# Mutations in a nanobody designed against LscR

The target was LscR, possibly a single domain of it: MQTTGSHGMNEILDQLRKEFATPCPSLSAVRERYFSHLSNDRNLLRKINAGRIDLKVSRTGGSRQGHPFVYLHDLAKYLSAIVTNRAA

The starting nanobody, numbered sequentially along the chain like the target, was: QVQLQESGGGLVQAGGSLRLSCAVSGITVSTAVSYWYRQAPGKQRELVAIIFPAGSTAYADSAKGRFTISRDNTKNTVYLQMDNLKPEDTAVYYCNALRGSDPYWGQGTQVTVSS

Predicted complex (target, then binder):
């Protein structure tokens, strides 16, 4: 049985569920809370599309013209990626 | 040119307390997710505590009720208050901060808890 103290993603996801009223907040809502140094969604999307921010963004209707949103599990994966990035 | 520097580690008796500090330069800690991790010899690095940009916190089960993560935005510093320490808390403790795509790690500070 895995101890819960060794797994960061579940703790992050639980906190995200408390912070957002939806499992799929808009990109804007995510930006305001976790990328507040970026002034608008276009700037955030540019960095994501350029590979500078490794965050999966989903679109309504499954198309590039849809409204951008982020599933909480994808946000948690982004925030927990630091666990797998070794210092040395 | 982001730097994180941990301090406050050392040798302490079981049941004792330590306060770790993580001084951060080059980024504003209130815009980042800040983490404390630890790694004991021969073990994987494990999460201890998280403080989110809005100030909310989360803890690993092994830390709940004993450890407190906090942040002083005017000093740009993150803390870990560790109470009721146990020998199994012996590890190198690392602070880390994530803003955008770039995680930043400190050098680590050794905590040794003797019985």
């Amino acid at each position: 049985m895995q101890t819960t103290g060794s797994h960061g993603m579940n703790e992050i996801l639980d906190q995200l569920r408390k912070e957002f009223a939806t499992p799929c907040p808009s990109l804007s809502a995510v930006r305001e809370r976790y990328f507040s140094h970026l002034s608008n969604d276009r700037n955030l999307l540019r960095k994501i599309n350029a590979g500078r921010i490794d965050l999966k963004v989903s679109r309504t209707g499954g198309s590039r013209q849809g409204h951008p949103f982020v599933y909480l599990h994808d946000l948690a994966k982004y925030l927990s990626a630091i666990v797998t990035n070794r210092a040395a | 040119q982001v730097q994180l520097q941990e301090s406050g580690g050392g040798l302490v008796q079981a049941g004792g307390s330590l306060r770790l500090s993580c001084a951060v330069s080059g980024i504003t800690v209130s815009t980042a997710v800040s983490y404390w991790y630890r790694q004991a010899p021969g073990k994987q690095r494990e999460l201890v505590a998280i403080i989110f940009p809005a100030g909310s916190t989360a803890y690993a089960d092994s830390a709940k009720g004993r450890f407190t993560i906090s942040r002083d935005n005017t000093k740009n510093t993150v803390y870990l208050q560790m109470d009721n320490l146990k020998p199994e808390d012996t590890a190198v403790y690392y602070c880390n901060a994530l803003r955008g795509s770039d995680p930043y790690w400190g050098q680590g500070t050794q905590v040794t808890v003797s019985s």

Every structure here, and every gain, loss or lack of change in binding, was computed rather than measured.

1. The first mutant carried p.Ser101Gln in CDR3, where the serine had hydrogen-bonded to the backbone of target Arg52 and lain against both that residue and target Ile53. It was predicted to bind better and became the baseline. Gln101 retained only the contact with Ile53, so the contacts did not explain the gain.

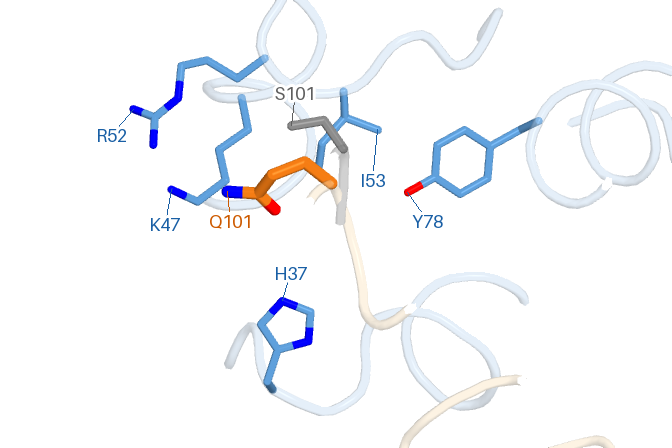
The p.Ser101Gln site near target His37, Lys47, Arg52 and Ile53, with the old side chain in gray, the new one in orange and target residues in blue. Dashes in these pictures mark polar contacts in a single prediction; the discussion ignores those that don't recur across predictions.

2. The mutation p.Gln101Asp replaced that glutamine, which rested on target Ile53. Predicted binding was far better, and this mutant became the baseline. Asp101 kept the Ile53 contact, hydrogen-bonded to target His37 and formed a salt bridge with target Lys47. The pose also shifted, bringing hydrogen bonds between binder Asp61 and target His7 and between the backbones of binder Gly100 and target Tyr34. A short carboxylate probably suited the neighboring lysine and histidine, although the shift may have contributed.

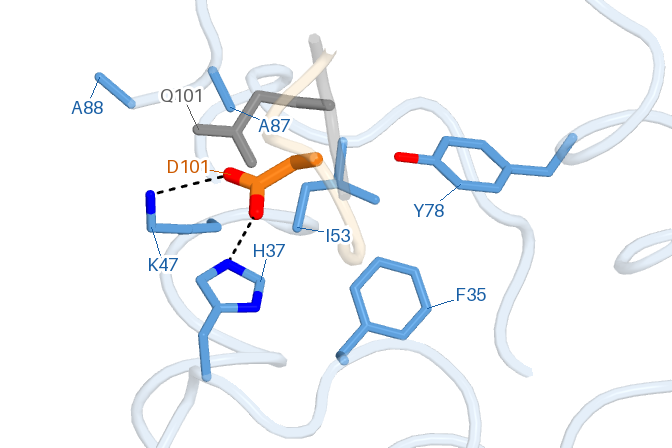
The p.Gln101Asp site with target His37, Lys47 and Ile53.

3. Further along CDR3, p.Pro103Arg removed a proline that lay against target Val83. The mutant was predicted to bind worse and was dropped. Arg103 hydrogen-bonded to the backbone of target Ala81, while binder Leu98 met target Leu79 and binder Asp101 paired with target Arg52. These additions did not account for the loss; the proline's rigidity or nonpolar surface may have been worth more.

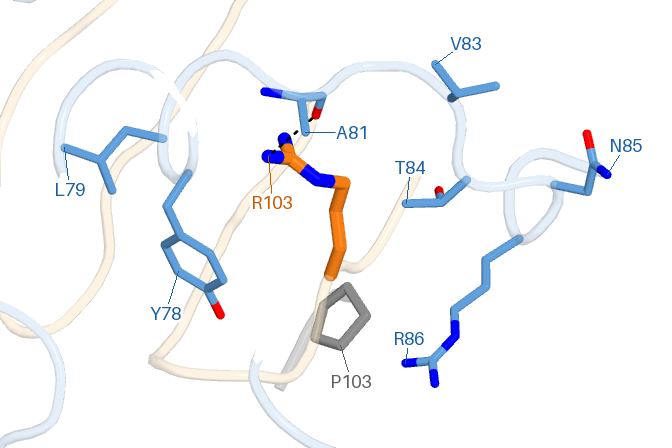
The p.Pro103Arg site with target Ala81, Val83 and Arg86.

4. This mutant combined p.Thr31Val, p.Tyr35Thr, p.Thr57Asn and p.Asp101Glu. Thr31 and Thr57 had only grazed target Ser36 and Gln15, respectively. Tyr35 in CDR1 had leaned on target Leu79 and hydrogen-bonded to its backbone, and Asp101 had engaged target His37, Lys47 and Ile53. The prediction was for far worse binding, and the baseline stood. No reliable complex emerged. Shortening residue 35 or lengthening residue 101 could have broken their polar contacts, but neither change was isolated.

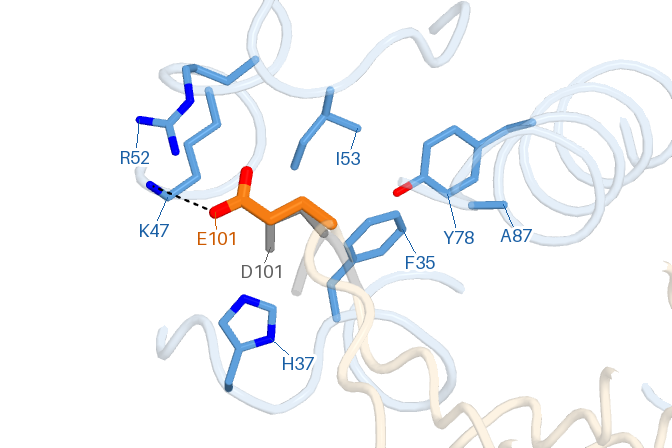
The p.Asp101Glu site with target His37, Lys47 and Ile53.

5. The mutations p.Ile50Ser, p.Phe52His and p.Tyr59Asp in CDR2 accompanied p.Leu98Val in CDR3. Ile50 had touched target Ile12, and Phe52 had covered target Ile12, Gln15 and Tyr34. The Tyr59 backbone had hydrogen-bonded to target Glu11, while Leu98 brushed target Tyr78 and Leu79. Predicted to bind far worse, the mutant was discarded. Its placement was uncertain, perhaps because polar groups now faced the nonpolar Ile12, or because an added acid lay near Glu11.

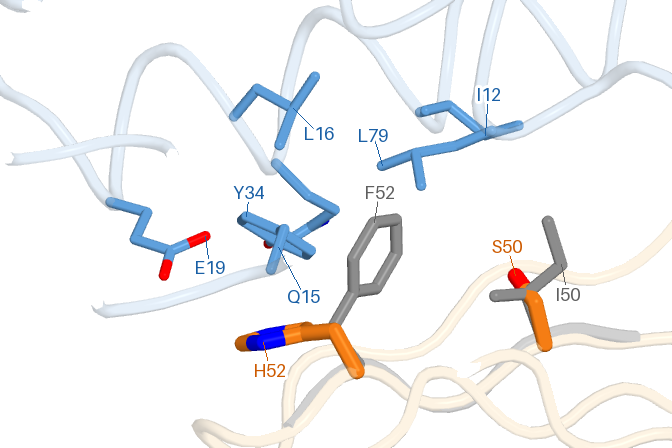
The p.Phe52His and p.Ile50Ser sites, laid onto the baseline pose, with target Ile12, Gln15 and Tyr34.

6. Next, p.Tyr35His, p.Phe52Trp, p.Ser56Thr and p.Gly100Glu were made together. Tyr35 had bonded to target Leu79, Phe52 had lain across target Ile12, Gln15 and Tyr34, and Ser56 had touched that same Gln15. Gly100 had used its backbone to hydrogen-bond with target Tyr34 and Tyr78. Computed binding was far worse, leaving the baseline in place. The model found no dependable pose. Crowding at positions 52 or 100 was plausible, as was loss of the tyrosine hydroxyl, but these causes could not be separated.

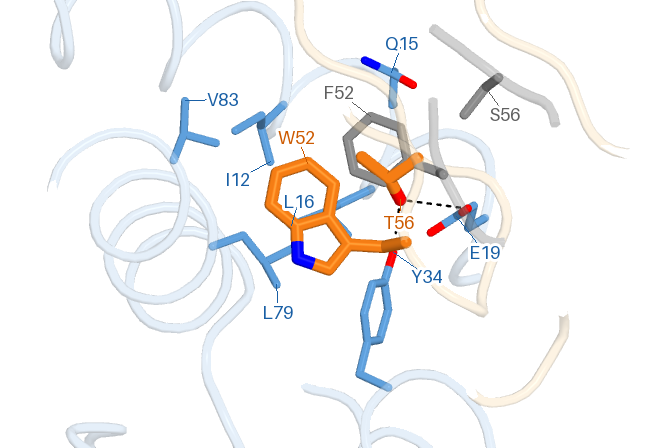
The p.Phe52Trp and p.Ser56Thr sites with target Ile12, Gln15, Leu16 and Tyr34.

7. In CDR2, p.Thr57Ala trimmed a residue that had only skimmed target Gln15. Predicted binding stayed about the same, and the mutation was not kept. Ala57 hydrogen-bonded to Gln15 through its backbone, which suggested that the threonine side chain had contributed little.

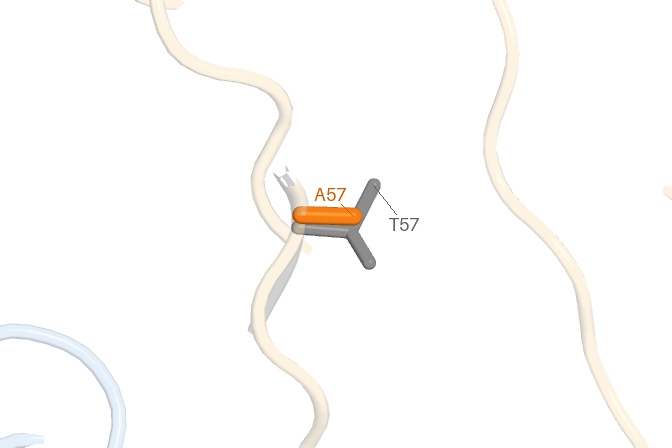
The p.Thr57Ala site, with no target residue close enough to be drawn.

8. The mutation p.Tyr59Leu altered a CDR2 residue whose backbone hydrogen-bonded to target Glu11. This mutant was expected to bind about as well as the baseline, which was retained. Leu59 made the same bond, presumably because a main-chain interaction did not need the aromatic ring.

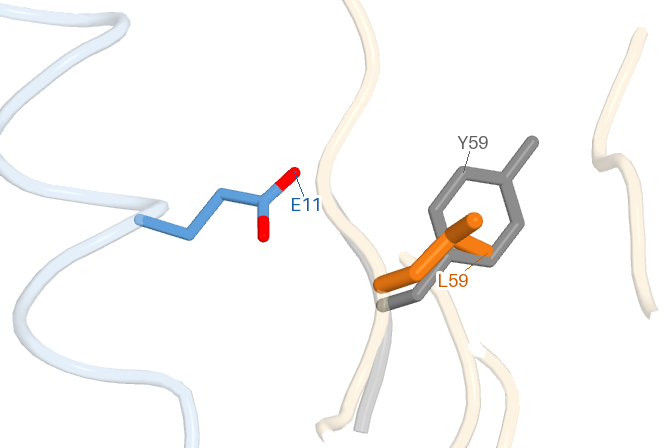
The p.Tyr59Leu site with target Glu11.

9. Another mutant joined p.Tyr35Phe, p.Pro53Ala, p.Thr57Leu and p.Ala58Thr. On the target, Tyr35 had bonded to the Leu79 backbone, Pro53 had rested on Tyr34, Thr57 had brushed Gln15 and Ala58 had touched Glu11. It was predicted to bind far worse and was set aside. No trustworthy pose was obtained. Phenylalanine lacks the hydroxyl that tyrosine can offer to a backbone, which made it one suspect, although the CDR2 changes could also have been responsible.

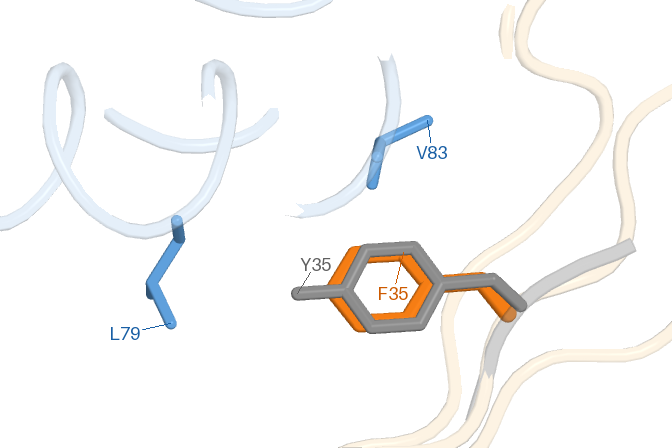
The p.Tyr35Phe site with target Leu79 and Val83.

10. The mutations p.Pro53His and p.Tyr59Trp were combined with p.Asp101Asn and p.Asp102Glu. Pro53 had contacted target Tyr34, and the Tyr59 backbone had bonded to target Glu11. Asp101 had engaged target His37, Lys47 and Ile53, whereas Asp102 only grazed target His37 and Ala88. Far worse binding was predicted, so none was adopted. The complex could not be modelled with confidence. A neutral asparagine could not have kept the Lys47 salt bridge, but its share of the loss was unknown.

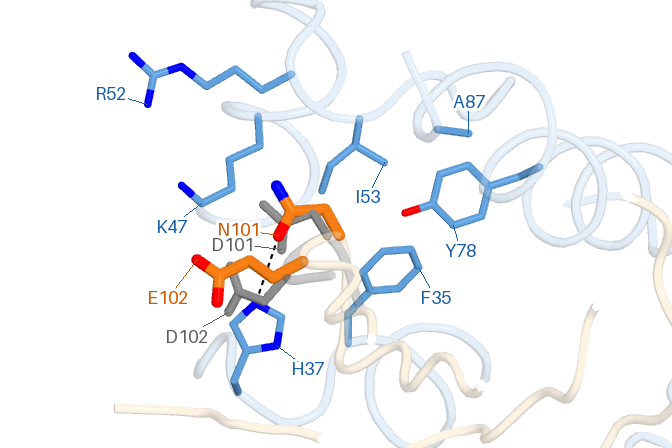
The p.Asp101Asn and p.Asp102Glu sites with target His37, Lys47 and Arg52.

11. This mutant carried p.Thr28Ser, p.Phe52Leu, p.Pro53Ile and p.Asp102Glu. Thr28 in CDR1 had made no lasting contact. Phe52 had covered target Ile12, Gln15 and Tyr34, Pro53 had touched that tyrosine, and Asp102 had skimmed target His37 and Ala88. The mutant was predicted to bind better, and all four mutations entered the baseline. Leu52 nestled against target Ile12 and Leu16, Ile53 lay against target Arg33 and Tyr34, and Glu102 settled on target His37; Ser28 still made no steady contact. Branched aliphatic side chains may have fitted these target helices better, and glutamate offered more reach, but no single mutation could be credited.

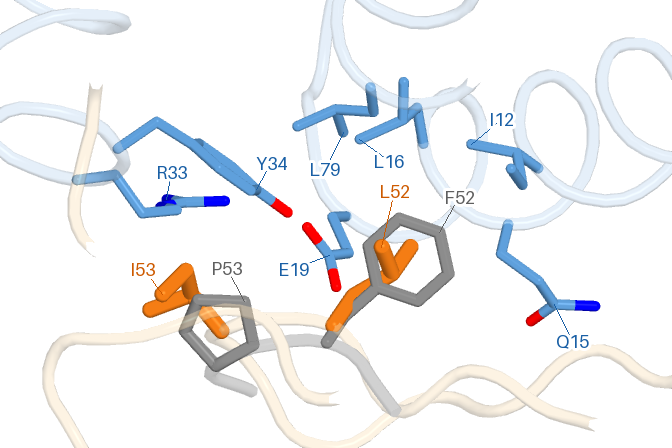
The p.Phe52Leu and p.Pro53Ile sites with target Ile12, Leu16, Arg33 and Tyr34.

12. With p.Glu102Thr, the CDR3 glutamate resting on target His37 was replaced. The modelled mutant bound worse, and glutamate was retained. Thr102 had no stable target contact, and binder Arg99 also lost touch with His37. The longer side chain probably helped hold this part of the loop against the histidine.

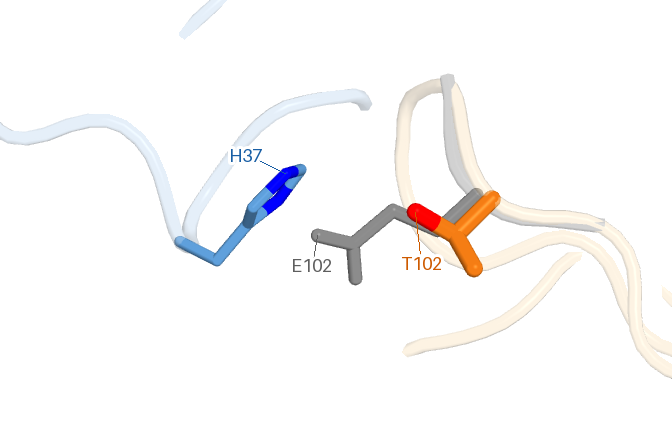
The p.Glu102Thr site with target His37.

13. The set p.Leu52Gln, p.Ile53Met, p.Tyr59Arg and p.Leu98Met followed. On the target, Leu52 had contacted Ile12 and Leu16, and Ile53 had contacted Arg33 and Tyr34. Binder Tyr59 had just brushed target Glu11, while Leu98 lay on target Ile82. Predicted binding was far worse, and the baseline was unchanged. The mutant had no well-defined pose. A polar amide facing Ile12 and Leu16 was a possible cause, though it was not tested alone.

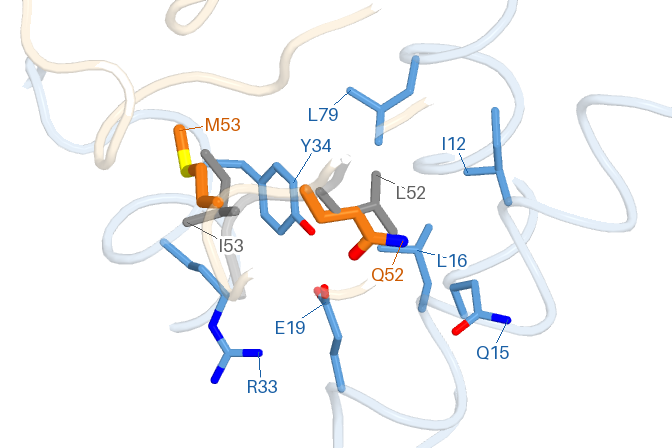
The p.Leu52Gln and p.Ile53Met sites, laid onto the baseline pose, with target Ile12, Leu16, Arg33 and Tyr34.

14. Two reversions, p.Leu52Phe and p.Glu102Asp, came with p.Gly100Asn and p.Asp101Thr. Leu52 had touched target Ile12 and Leu16, and the Gly100 backbone had bonded to target Tyr34 and Tyr78. Asp101 had engaged target His37, Lys47 and Ile53, with Glu102 also lying on His37. The combination was predicted to bind far worse and was rejected. It gave no credible complex. Because Phe52 and Asp102 had been compatible with earlier poses, suspicion fell mainly on positions 100 and 101.

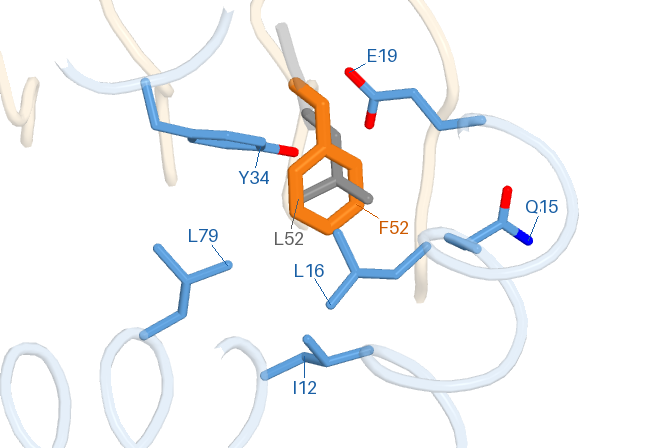
The p.Leu52Phe site with target Ile12, Leu16 and Tyr34.

15. The mutation p.Asp101Tyr replaced the aspartate that bonded to target His37 and Lys47 and touched target Ile53. This mutant was expected to bind worse and was not carried forward. Tyr101 spread across target Phe35, His37, Leu38, Lys47 and Ile53, but made neither the hydrogen bond nor the salt bridge, and binder Arg99 left His37. Broader packing apparently did not make up for the lost polar interactions.

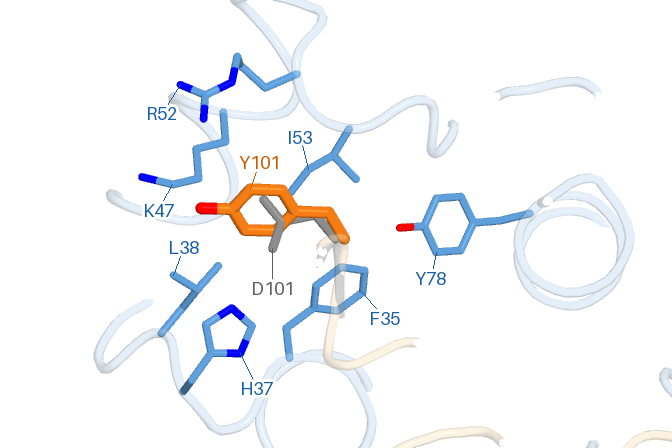
The p.Asp101Tyr site with target Phe35, His37, Leu38, Lys47 and Ile53.

16. In p.Tyr59Gln, the outgoing tyrosine had made only glancing contact with target Glu11. Computed binding was essentially unchanged, and tyrosine stayed. The Gln59 backbone hydrogen-bonded to Glu11, and binder Pro103 gained contact with target Arg86. As with leucine, the side chain at this position seemed to matter little.

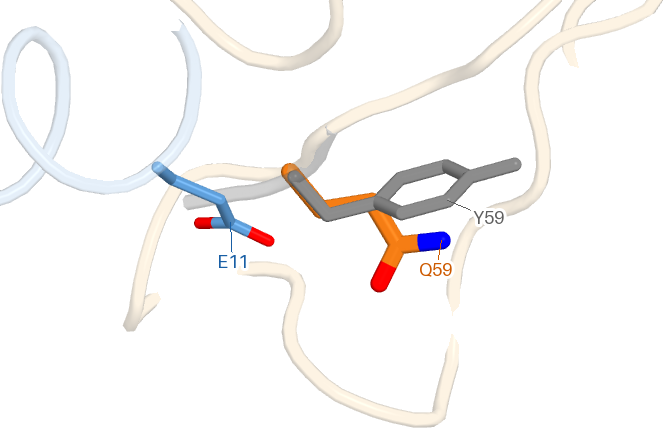
The p.Tyr59Gln site with target Glu11.

17. The CDR2 mutation p.Ala54Gly removed the methyl group from a residue that touched target Glu19 and hydrogen-bonded to it through the backbone. The mutant was predicted to bind much like the baseline and was not adopted. Gly54 lost the packing but kept the bond, which was probably the more useful interaction.

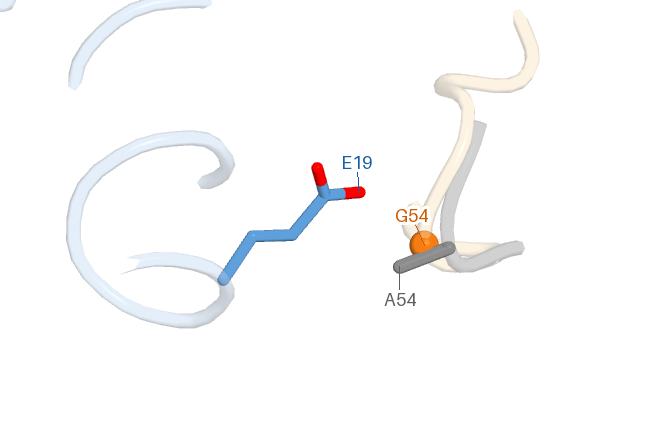
The p.Ala54Gly site with target Glu19.

18. The mutation p.Asp101Arg reversed the charge of the residue that engaged target His37, Lys47 and Ile53. Far worse binding was predicted, and aspartate remained. Arg101 touched only His37; binder Arg99 lost that histidine, while binder Leu98 gained contact with target Tyr78. The salt bridge was gone, and a positive charge near Lys47 probably added repulsion.

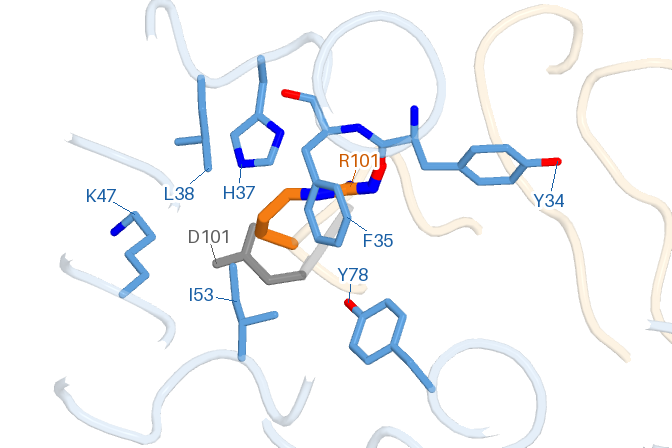
The p.Asp101Arg site with target His37, Lys47 and Ile53.

19. With p.Asp101Ser, the starting residue replaced the aspartate that bonded to target His37 and Lys47 and lay on target Ile53. The mutant was predicted to bind far worse, so the baseline held. Ser101 kept only the Ile53 contact. Since a small, neutral side chain also fared so poorly, the carboxylate's interactions appeared valuable in their own right.

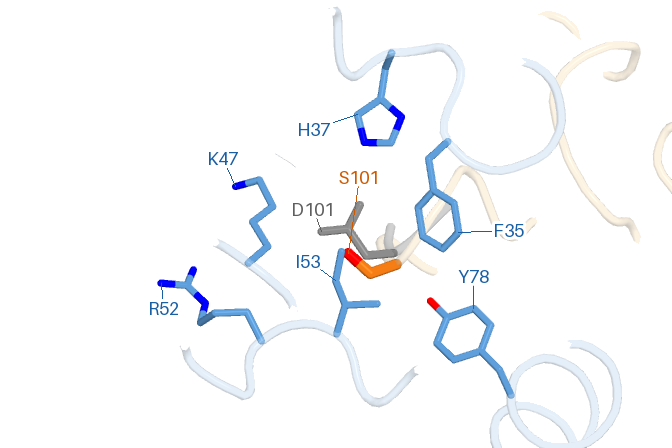
The p.Asp101Ser site with target His37, Lys47 and Ile53.

The best design overall was mutant 11, which differed from the start by p.Thr28Ser, p.Phe52Leu, p.Pro53Ile, p.Ser101Asp and p.Asp102Glu. Its interface was confidently modelled, and it was predicted to bind far better than the starting nanobody.

Its sequence was: QVQLQESGGGLVQAGGSLRLSCAVSGISVSTAVSYWYRQAPGKQRELVAIILIAGSTAYADSAKGRFTISRDNTKNTVYLQMDNLKPEDTAVYYCNALRGDEPYWGQGTQVTVSS

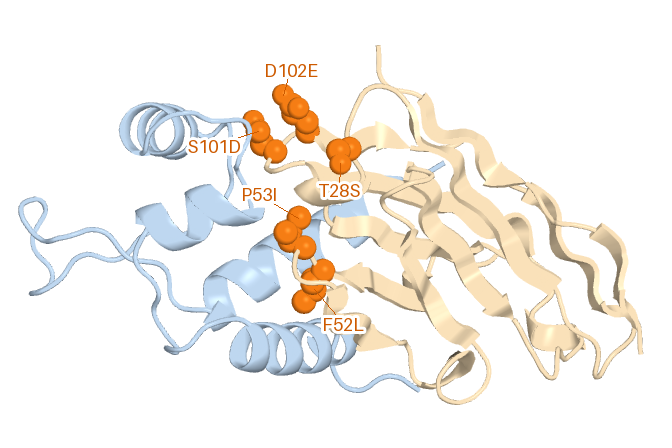
The whole final complex, with the target in pale blue, the binder in pale orange and the side chains that differ from the start as orange spheres.

The predictions most clearly favored aspartate at binder position 101, where it paired with target Lys47 and hydrogen-bonded to target His37. Serine, glutamine, tyrosine and arginine all fared worse there. Glutamate at 102, resting on His37, was preferred to threonine, and proline at 103 to arginine.

With less certainty, because they changed only in groups, the predictions favored nonpolar Ile50 and Leu52 against target Ile12, with Leu52 also reaching target Leu16, and binder Ile53 against target Arg33 and Tyr34. The same caution applied to Tyr35, which bonded to the target Leu79 backbone, and Gly100, whose backbone bonded to target Tyr34 and Tyr78. The framework also contributed in the final model, although it was never varied: binder Tyr37 and Leu47 met target Val83, Asp61 bonded to target His7, and Lys64 paired with target Glu11.

Binder positions 54, 57 and 59 tolerated the single mutations tried, probably because their hydrogen bonds used the backbone. Overall, the predictions argued against removing or reversing the negative charge at 101 and, more tentatively, against placing polar side chains opposite target Ile12 and Leu16 or replacing binder Tyr35 or Gly100.